Side-chain swaps in a minibinder against an archaeal Mrr domain protein

The target is a type IV restriction endonuclease Mrr domain-containing protein from a Thermoprotei archaeon.

Target sequence: MHETLSYIARELAKRGYKITEEASIRGIAGFSYKFDLIVEDPSTKKKVSLMYVEEVDARHVIPILAIRYGMDMKHVIICTSSDEHAARLLREAGITVLSFESISDSSKLLEFIEKIFKENKG

Starting binder, 81 residues: NEEEEDEDEEVTDEDLEALVDEFEAATDPESWKKLLKKSSKKHERMMLKLDELVIKGKSKRLKKIIKKNQPAAYAVWLADQ

A model of the two together, with the target as the first chain:
Amino acid sequence: MHETLSYIARELAKRGYKITEEASIRGIAGFSYKFDLIVEDPSTKKKVSLMYVEEVDARHVIPILAIRYGMDMKHVIICTSSDEHAARLLREAGITVLSFESISDSSKLLEFIEKIFKENKG
Amino acid sequence: NEEEEDEDEEVTDEDLEALVDEFEAATDPESWKKLLKKSSKKHERMMLKLDELVIKGKSKRLKKIIKKNQPAAYAVWLADQ
């Protein structure tokens, strides 16, 4: 698991979130998906997946959509660089794309991730 | 006859439909990997257009293909990890 994700996992665990590393979750079609990290807010039972992709580009959109179509949860992509058009399309699909080169340290990534849990979604 | 053109061709609706046909026929991870990782500029433009069509809800066919072939699409994701 990427070192940045390990840091995020430790910090979120300290804050009371339930952490599952390298999780294997069965999707709608019975196929199992592997995620770097699953974070659950114990008060709301809301789950968020975190996945590391070094460089996000147009070729990643369809595979990520396949994951989204197979799993009914919030998905977060953490990357070092991203094509702006591909990232915009992913965000339109409800997928969060965070670049830690655009966010100068891991503590800012942690703030954005926690913001996802603090939003009230219907 | 012969194809010698090395230029940036416009992406046509026929080009996009042919690419969707290839995705529909591709039931295994290796075929999906090849389709997603072609390195031509025209192919990249075609992929961006397909991405836009499915995200904007303008291609129910492509959405169905993605849902049907989830294991193959996911295998491409695993190969990039």

The starting design rests mainly on its third and fourth helices. Helix 3 lies against the target's Ala58, Val61, Leu65, His85 and Leu89. Helix 4 covers the target's helical residues Ile62, Ala66, Ile67 and Tyr69 and reaches a strand bearing Phe31, Tyr33 and Lys34. All structures and binding effects here come from computation, not measurement. Each round swaps binder residues in the current lead, the best design so far.

Is D51L, in helix 3, an upgrade?

Result: No, a predicted downgrade. The binder's Asp51 sits against the target's Val61. Leucine might seem a natural partner for valine, but the variant has no reliably modelled position on the target, so contacts cannot explain the loss. The starting design stays.

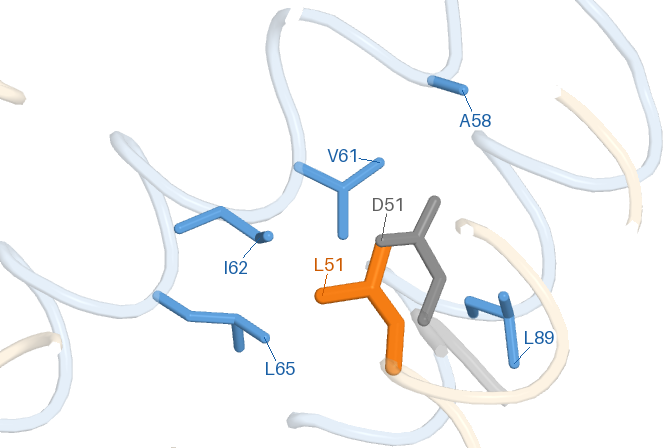
D51L near the target's Val61, Ile62 and Leu65, with the old side chain gray, the new one orange and target residues blue. Throughout, dashed lines are the polar contacts of just the one model drawn; the text counts only contacts that most of the models share.

True or false: with S40Y, the binder no longer binds the target as well as the current lead.

Result: True, it is predicted to bind far less well. The binder's Ser40 lies in a loop and has no lasting contact with the target. With a bulky tyrosine there, the binding arrangement becomes uncertain and the cause stays unclear. The swap is dropped.

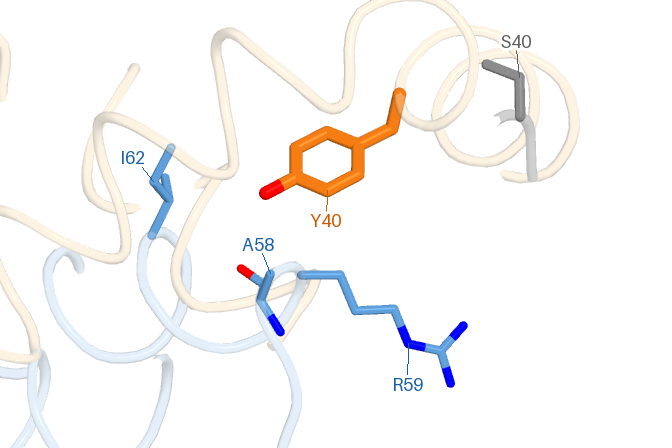
S40Y laid onto the earlier design's pose, beside the target's Ala58, Arg59 and Ile62.

Is the variant with Q70E and Y74H worth synthesizing if my goal is tighter binding?

Result: No, it is expected to bind worse. In binder helix 4, Gln70 hydrogen-bonds to the target's Tyr33 and touches Ala66, while Tyr74 rests against the target's Phe31, Tyr33 and Ile67 and hydrogen-bonds to the Lys34 backbone. The variant cannot be placed with confidence, and neither swap can be blamed alone. The lead is unchanged.

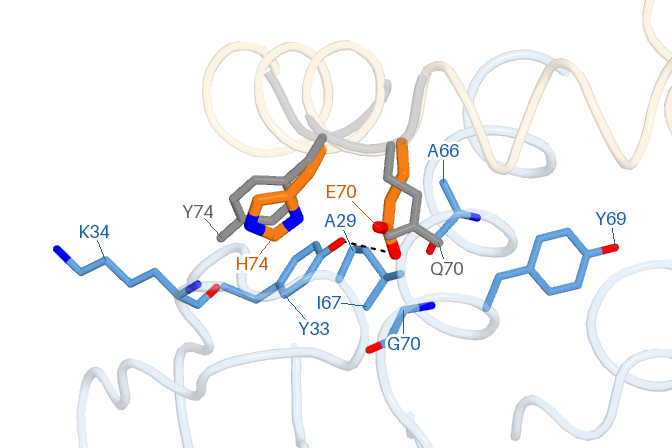
Q70E and Y74H with the target's Tyr33, Lys34, Ala66 and Ile67.

Is D51A together with Q70E an upgrade?

Result: Yes, a predicted upgrade, and both swaps are carried forward. The binder's Ala51 keeps the contact with the target's Val61 without holding a charge against that greasy side chain. Its Glu70 leaves the target's Tyr33 and Ala66 to lie against Ala29 and Phe31 and hydrogen-bond to the Gly30 backbone.

The whole binder shifts. Its Phe23, Glu44 and Leu48 now reach the target's Ile62, Ala58 and Ala86, respectively. Its Val54 and Ile66 let go of the target's Leu65 and Tyr69, and its Lys56 loses a salt bridge to the target's Glu92. The credit belongs to the pair.

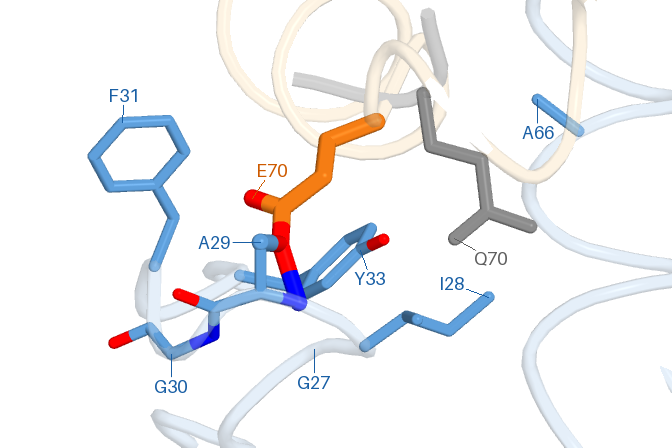
Q70E with the target's Ala29, Gly30, Phe31 and Tyr33.

True or false: with S40Y added to this new lead, the binder no longer binds the target as well.

Result: True, predicted binding weakens. Where serine made no stable contact, the binder's Tyr40 leans on the target's Ala58 and Arg59 and hydrogen-bonds to the backbone of Ala58 and Ile62. However, the binder's Phe23 and Met47 lose the target's Ile62, and its Leu36 slides from the target's Pro63 to Ile62. The ring seems to displace packing worth more than it adds, and Ser40 stays.

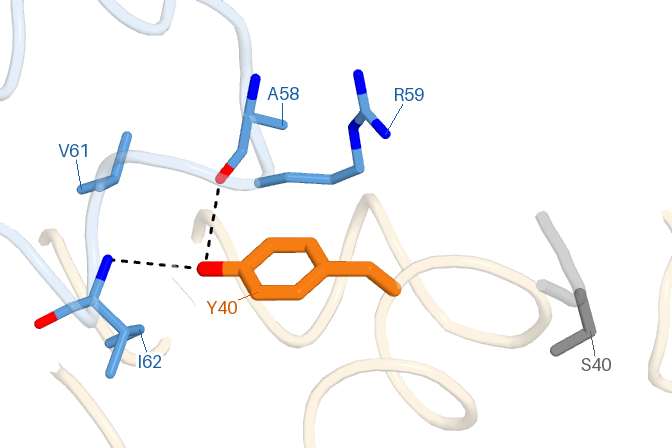
S40Y near the target's Ala58, Arg59 and Ile62, with the old binder laid onto the new pose.

Is the A73I variant worth synthesizing if my goal is tighter binding?

Result: Yes, likely worth it, with a large predicted gain. Ala73, in binder helix 4, makes no consistent contact, whereas isoleucine reaches the target's Pro63 and Ala66. The binder's Leu36 also picks up the target's Ile62, and its Tyr74 firms up against the target's Phe31. The branched hydrocarbon probably fills a gap over these small nonpolar residues. A73I joins the lead.

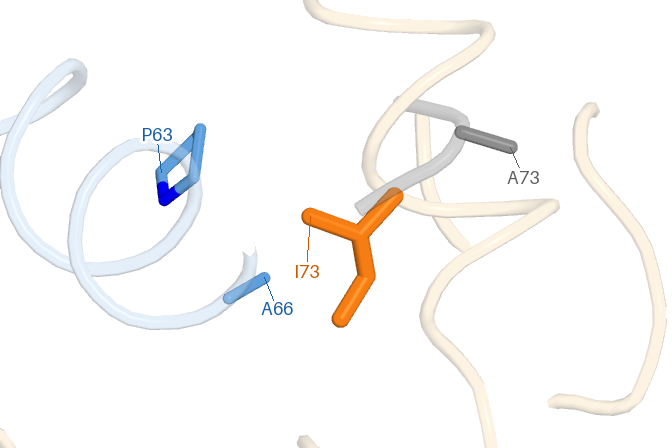
A73I with the target's Pro63 and Ala66, the old binder laid onto the new pose.

Is Y74H on its own an upgrade?

Result: Yes, the prediction improves, and the swap is kept. Like tyrosine, the binder's His74 touches the target's Phe31, Tyr33 and Ile67 and hydrogen-bonds to the Lys34 backbone. The gains are nearby, where the binder's Glu70, Trp77 and Leu78 settle more firmly against the target's Phe31, Met51 and Lys34, respectively. A smaller ring may let helix 4 seat better. Q70E and Y74H fared worse together in the starting design, so their value evidently depends on the rest of the binder.

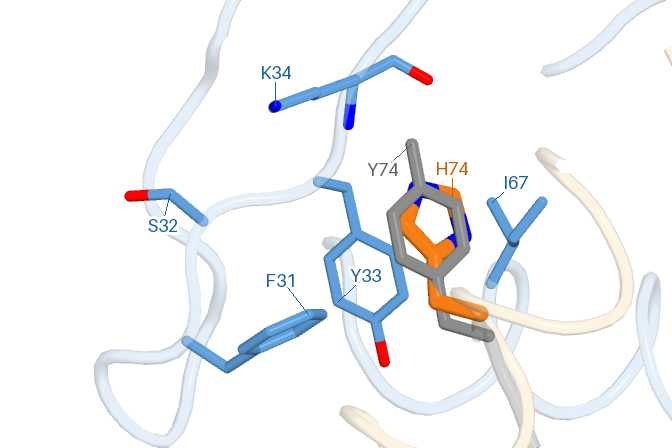
Y74H among the target's Phe31, Tyr33, Lys34 and Ile67.

True or false: with A51P and D80N, the binder no longer binds the target as well as the current lead.

Result: False; it is predicted to bind about as well. The binder's Pro51 keeps the target's Val61 and adds Ile62. In helix 4, Asn80 grazes the target's His60, where Asp80 had no steady partner in this lead. A salt bridge also forms between the binder's Lys38 and the target's Asp57. These additions bring no net gain, and neither swap is kept.

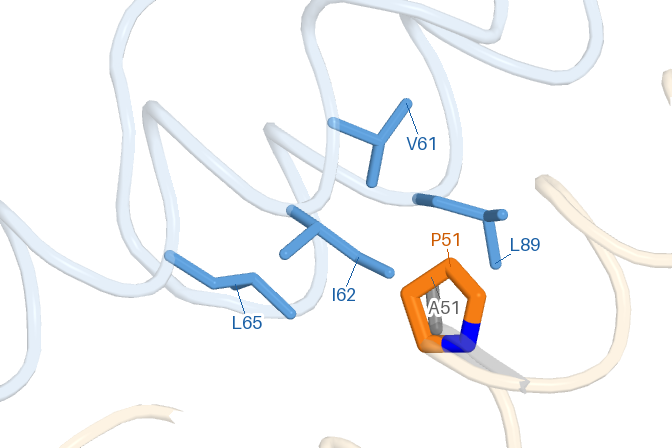
A51P with the target's Val61, Ile62, Leu65 and Leu89.

Is the I73Y variant worth synthesizing if my goal is tighter binding?

Result: No, it is expected to bind much worse. The binder's Tyr73 keeps the target's Ala66 but gives up Pro63, while its Leu36 and His74 lose the target's Ile62 and Phe31. If alanine underfills this space, a long, flat ring probably overfills it and unseats its neighbors. Ile73 stays.

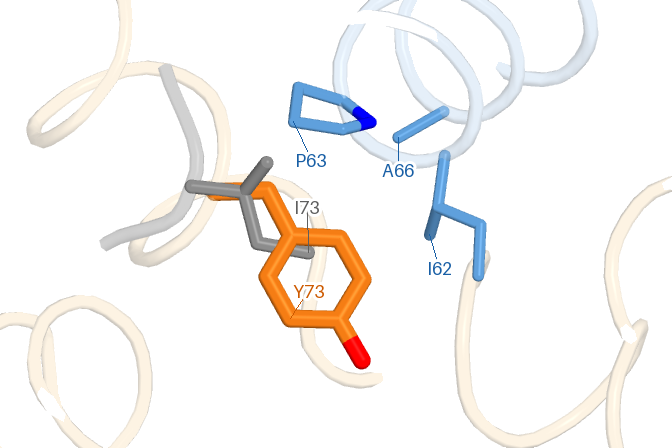
I73Y with the target's Ile62, Pro63 and Ala66.

Is A51R together with Q81E an upgrade?

Result: No, a large predicted downgrade, and both are dropped. The binder's Ala51 sits against the target's Val61, and its terminal Gln81 only brushes the target's Asp36, Tyr52 and Val53. The variant has no dependable pose. A long, charged arginine may fit poorly where compact alanine and proline are tolerated, but Glu81 could also contribute.

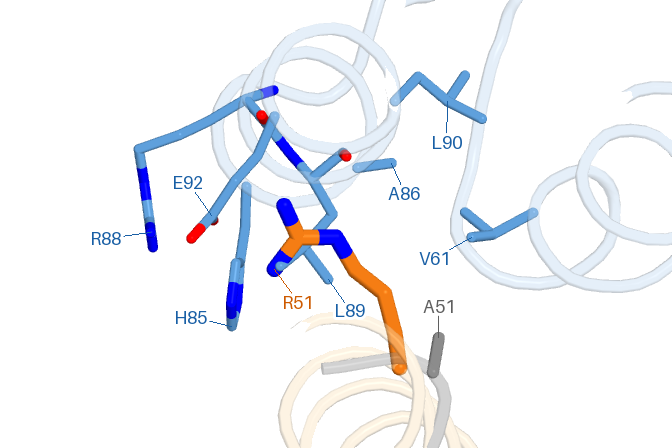
A51R laid onto the earlier design's pose, near the target's Val61, His85 and Leu89.

True or false: with E44K, the binder no longer binds the target as well as the current lead.

Result: False; predicted binding is about the same. In binder helix 3, lysine keeps glutamate's contact with the target's Ala58 and adds a salt bridge to the target's Asp57. Charge pairs open to water often earn little, which may apply here. The lead keeps Glu44.

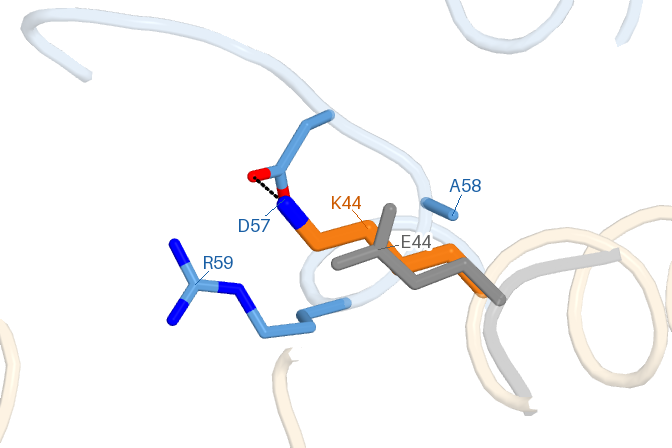
E44K beside the target's Asp57, Ala58 and Arg59.

Is the K63R variant worth synthesizing if my goal is tighter binding?

Result: Probably not; predicted binding looks unchanged. Lys63, in binder helix 4, lies against the target's Tyr69, and arginine does the same. Both are long and positive, so they seem interchangeable here. Lys63 stays.

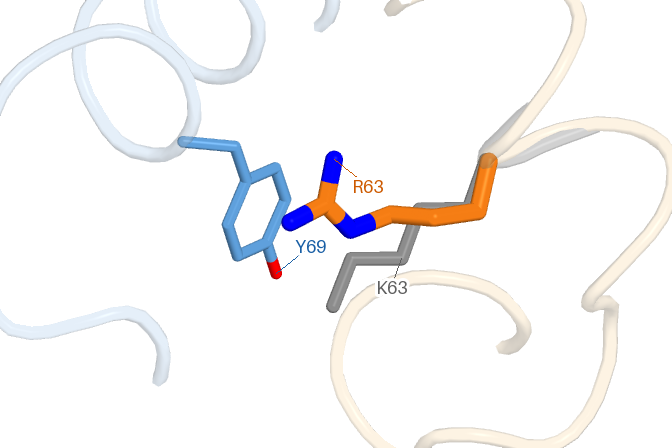
K63R beside the target's Tyr69.

Is E44A together with H74I an upgrade?

Result: No, modelled binding falls sharply, and the pair is discarded. The binder's Ala44 hardly reaches the target's Ala58, which glutamate rested on. Its Ile74 keeps the target's Tyr33 and Ile67 and adds Ala66, but loses Phe31 and the Lys34 backbone hydrogen bond, which a hydrocarbon side chain cannot make. The binder's Glu70 also leaves the target's Phe31, though its Lys67 gains the target's Tyr69. A weaker grip on the strand is a plausible cause, but E44A may share the blame.

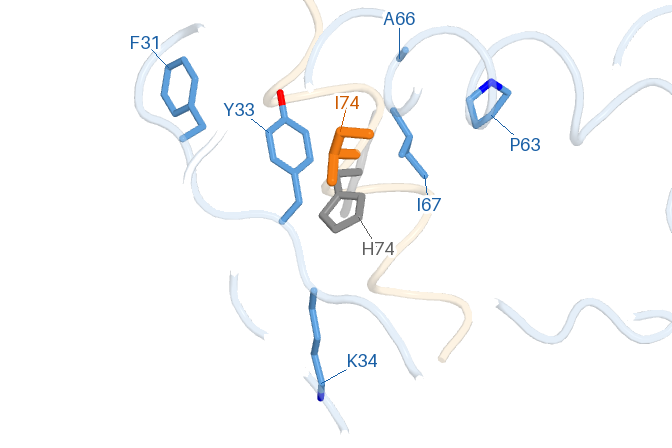
H74I with the target's Phe31, Tyr33, Lys34, Ala66 and Ile67.

True or false: with K63E, the binder no longer binds the target as well as the current lead.

Result: False; it is expected to bind just about as well. The binder's Glu63 reverses the charge and loses lysine's contact with the target's Tyr69. Since arginine also made no difference, this contact probably carries little weight. The swap is not kept.

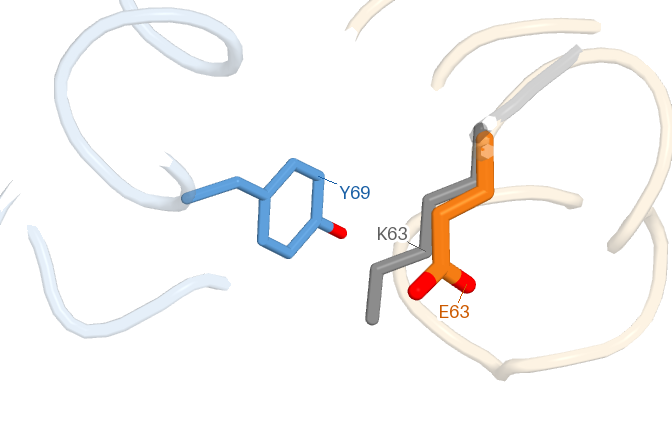
K63E beside the target's Tyr69.

Is the variant with K37A and L78Y worth synthesizing if my goal is tighter binding?

Result: No, it is predicted to bind far worse. In binder helix 2, position 37 only skims the target's Arg59, as either lysine or alanine. In helix 4, Tyr78 lies against the target's Lys34, as leucine does. The contacts do not explain the drop or show which swap causes it, and both are left behind.

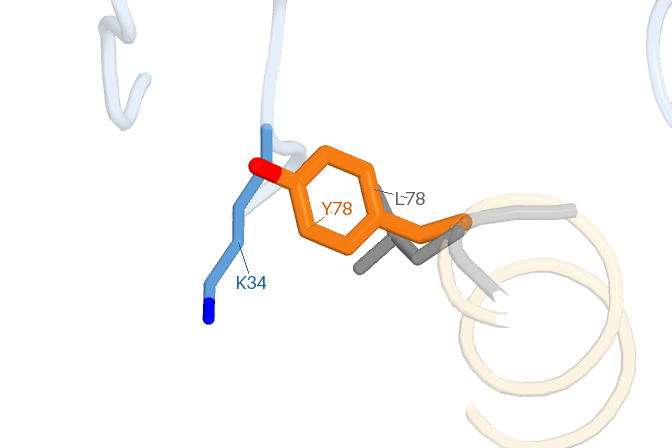
L78Y beside the target's Lys34.

Is K56H an upgrade?

Result: No, more of a predicted sidegrade. Lys56, in binder helix 3, makes only glancing contact with the target's Glu92 in this lead. Histidine forms a hydrogen bond to it, but that may merely replace bonds to water. Lys56 stays.

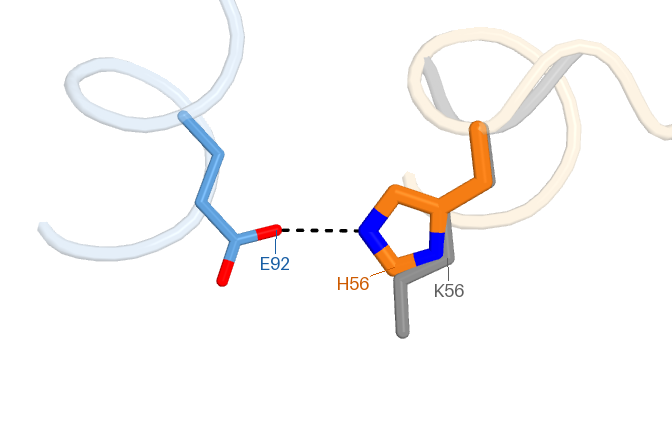
K56H beside the target's Glu92.

The best design overall comes from round 7 and carries D51A, Q70E, A73I and Y74H. It is predicted to bind far better than the start, with a confidently modelled interface.

Final binder: NEEEEDEDEEVTDEDLEALVDEFEAATDPESWKKLLKKSSKKHERMMLKLAELVIKGKSKRLKKIIKKNEPAIHAVWLADQ

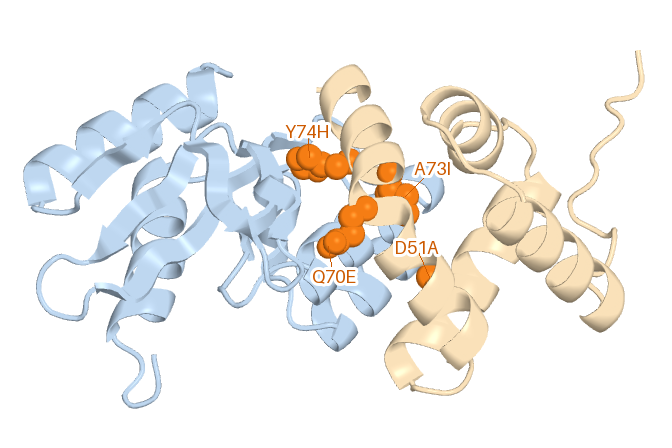
The whole final complex, with the target pale blue, the binder pale orange and the side chains that differ from the start as orange spheres.

What does this target want from a binder? The predictions favor closely fitted nonpolar packing along the target helix running from Ala58 to Tyr69. The clearest gain comes from a branched, medium-sized isoleucine at binder position 73, over the target's Pro63 and Ala66. Around it, the binder's Phe23, Leu36, Met47 and Ile66 gather on the target's Ile62, and its Trp77 spans a broad patch including the target's Met51, Pro63 and Ile67. The binder's Leu48 and Ile55 extend the cover to the target's Leu89. These supporting residues were never swapped, so their importance is inferred from contacts.

At the target's strand, the predictions favor a small polar ring at binder position 74, touching Phe31 and Tyr33 and hydrogen-bonding to the Lys34 backbone. The binder's Glu70 assists, hydrogen-bonding to the target's Tyr33 in the final model. Binder position 51 appears to suit a compact, uncharged side chain facing the target's Val61, although alanine's benefit appears only together with Q70E.

The predictions argue against tyrosine at binder positions 40 and 73 and leucine at 51. Arginine at 51, isoleucine at 74 and tyrosine at 78 are also suspect, though each was tried only with another swap. The charge and hydrogen-bond changes tried singly at binder positions 44, 56 and 63 leave predicted binding about where it was.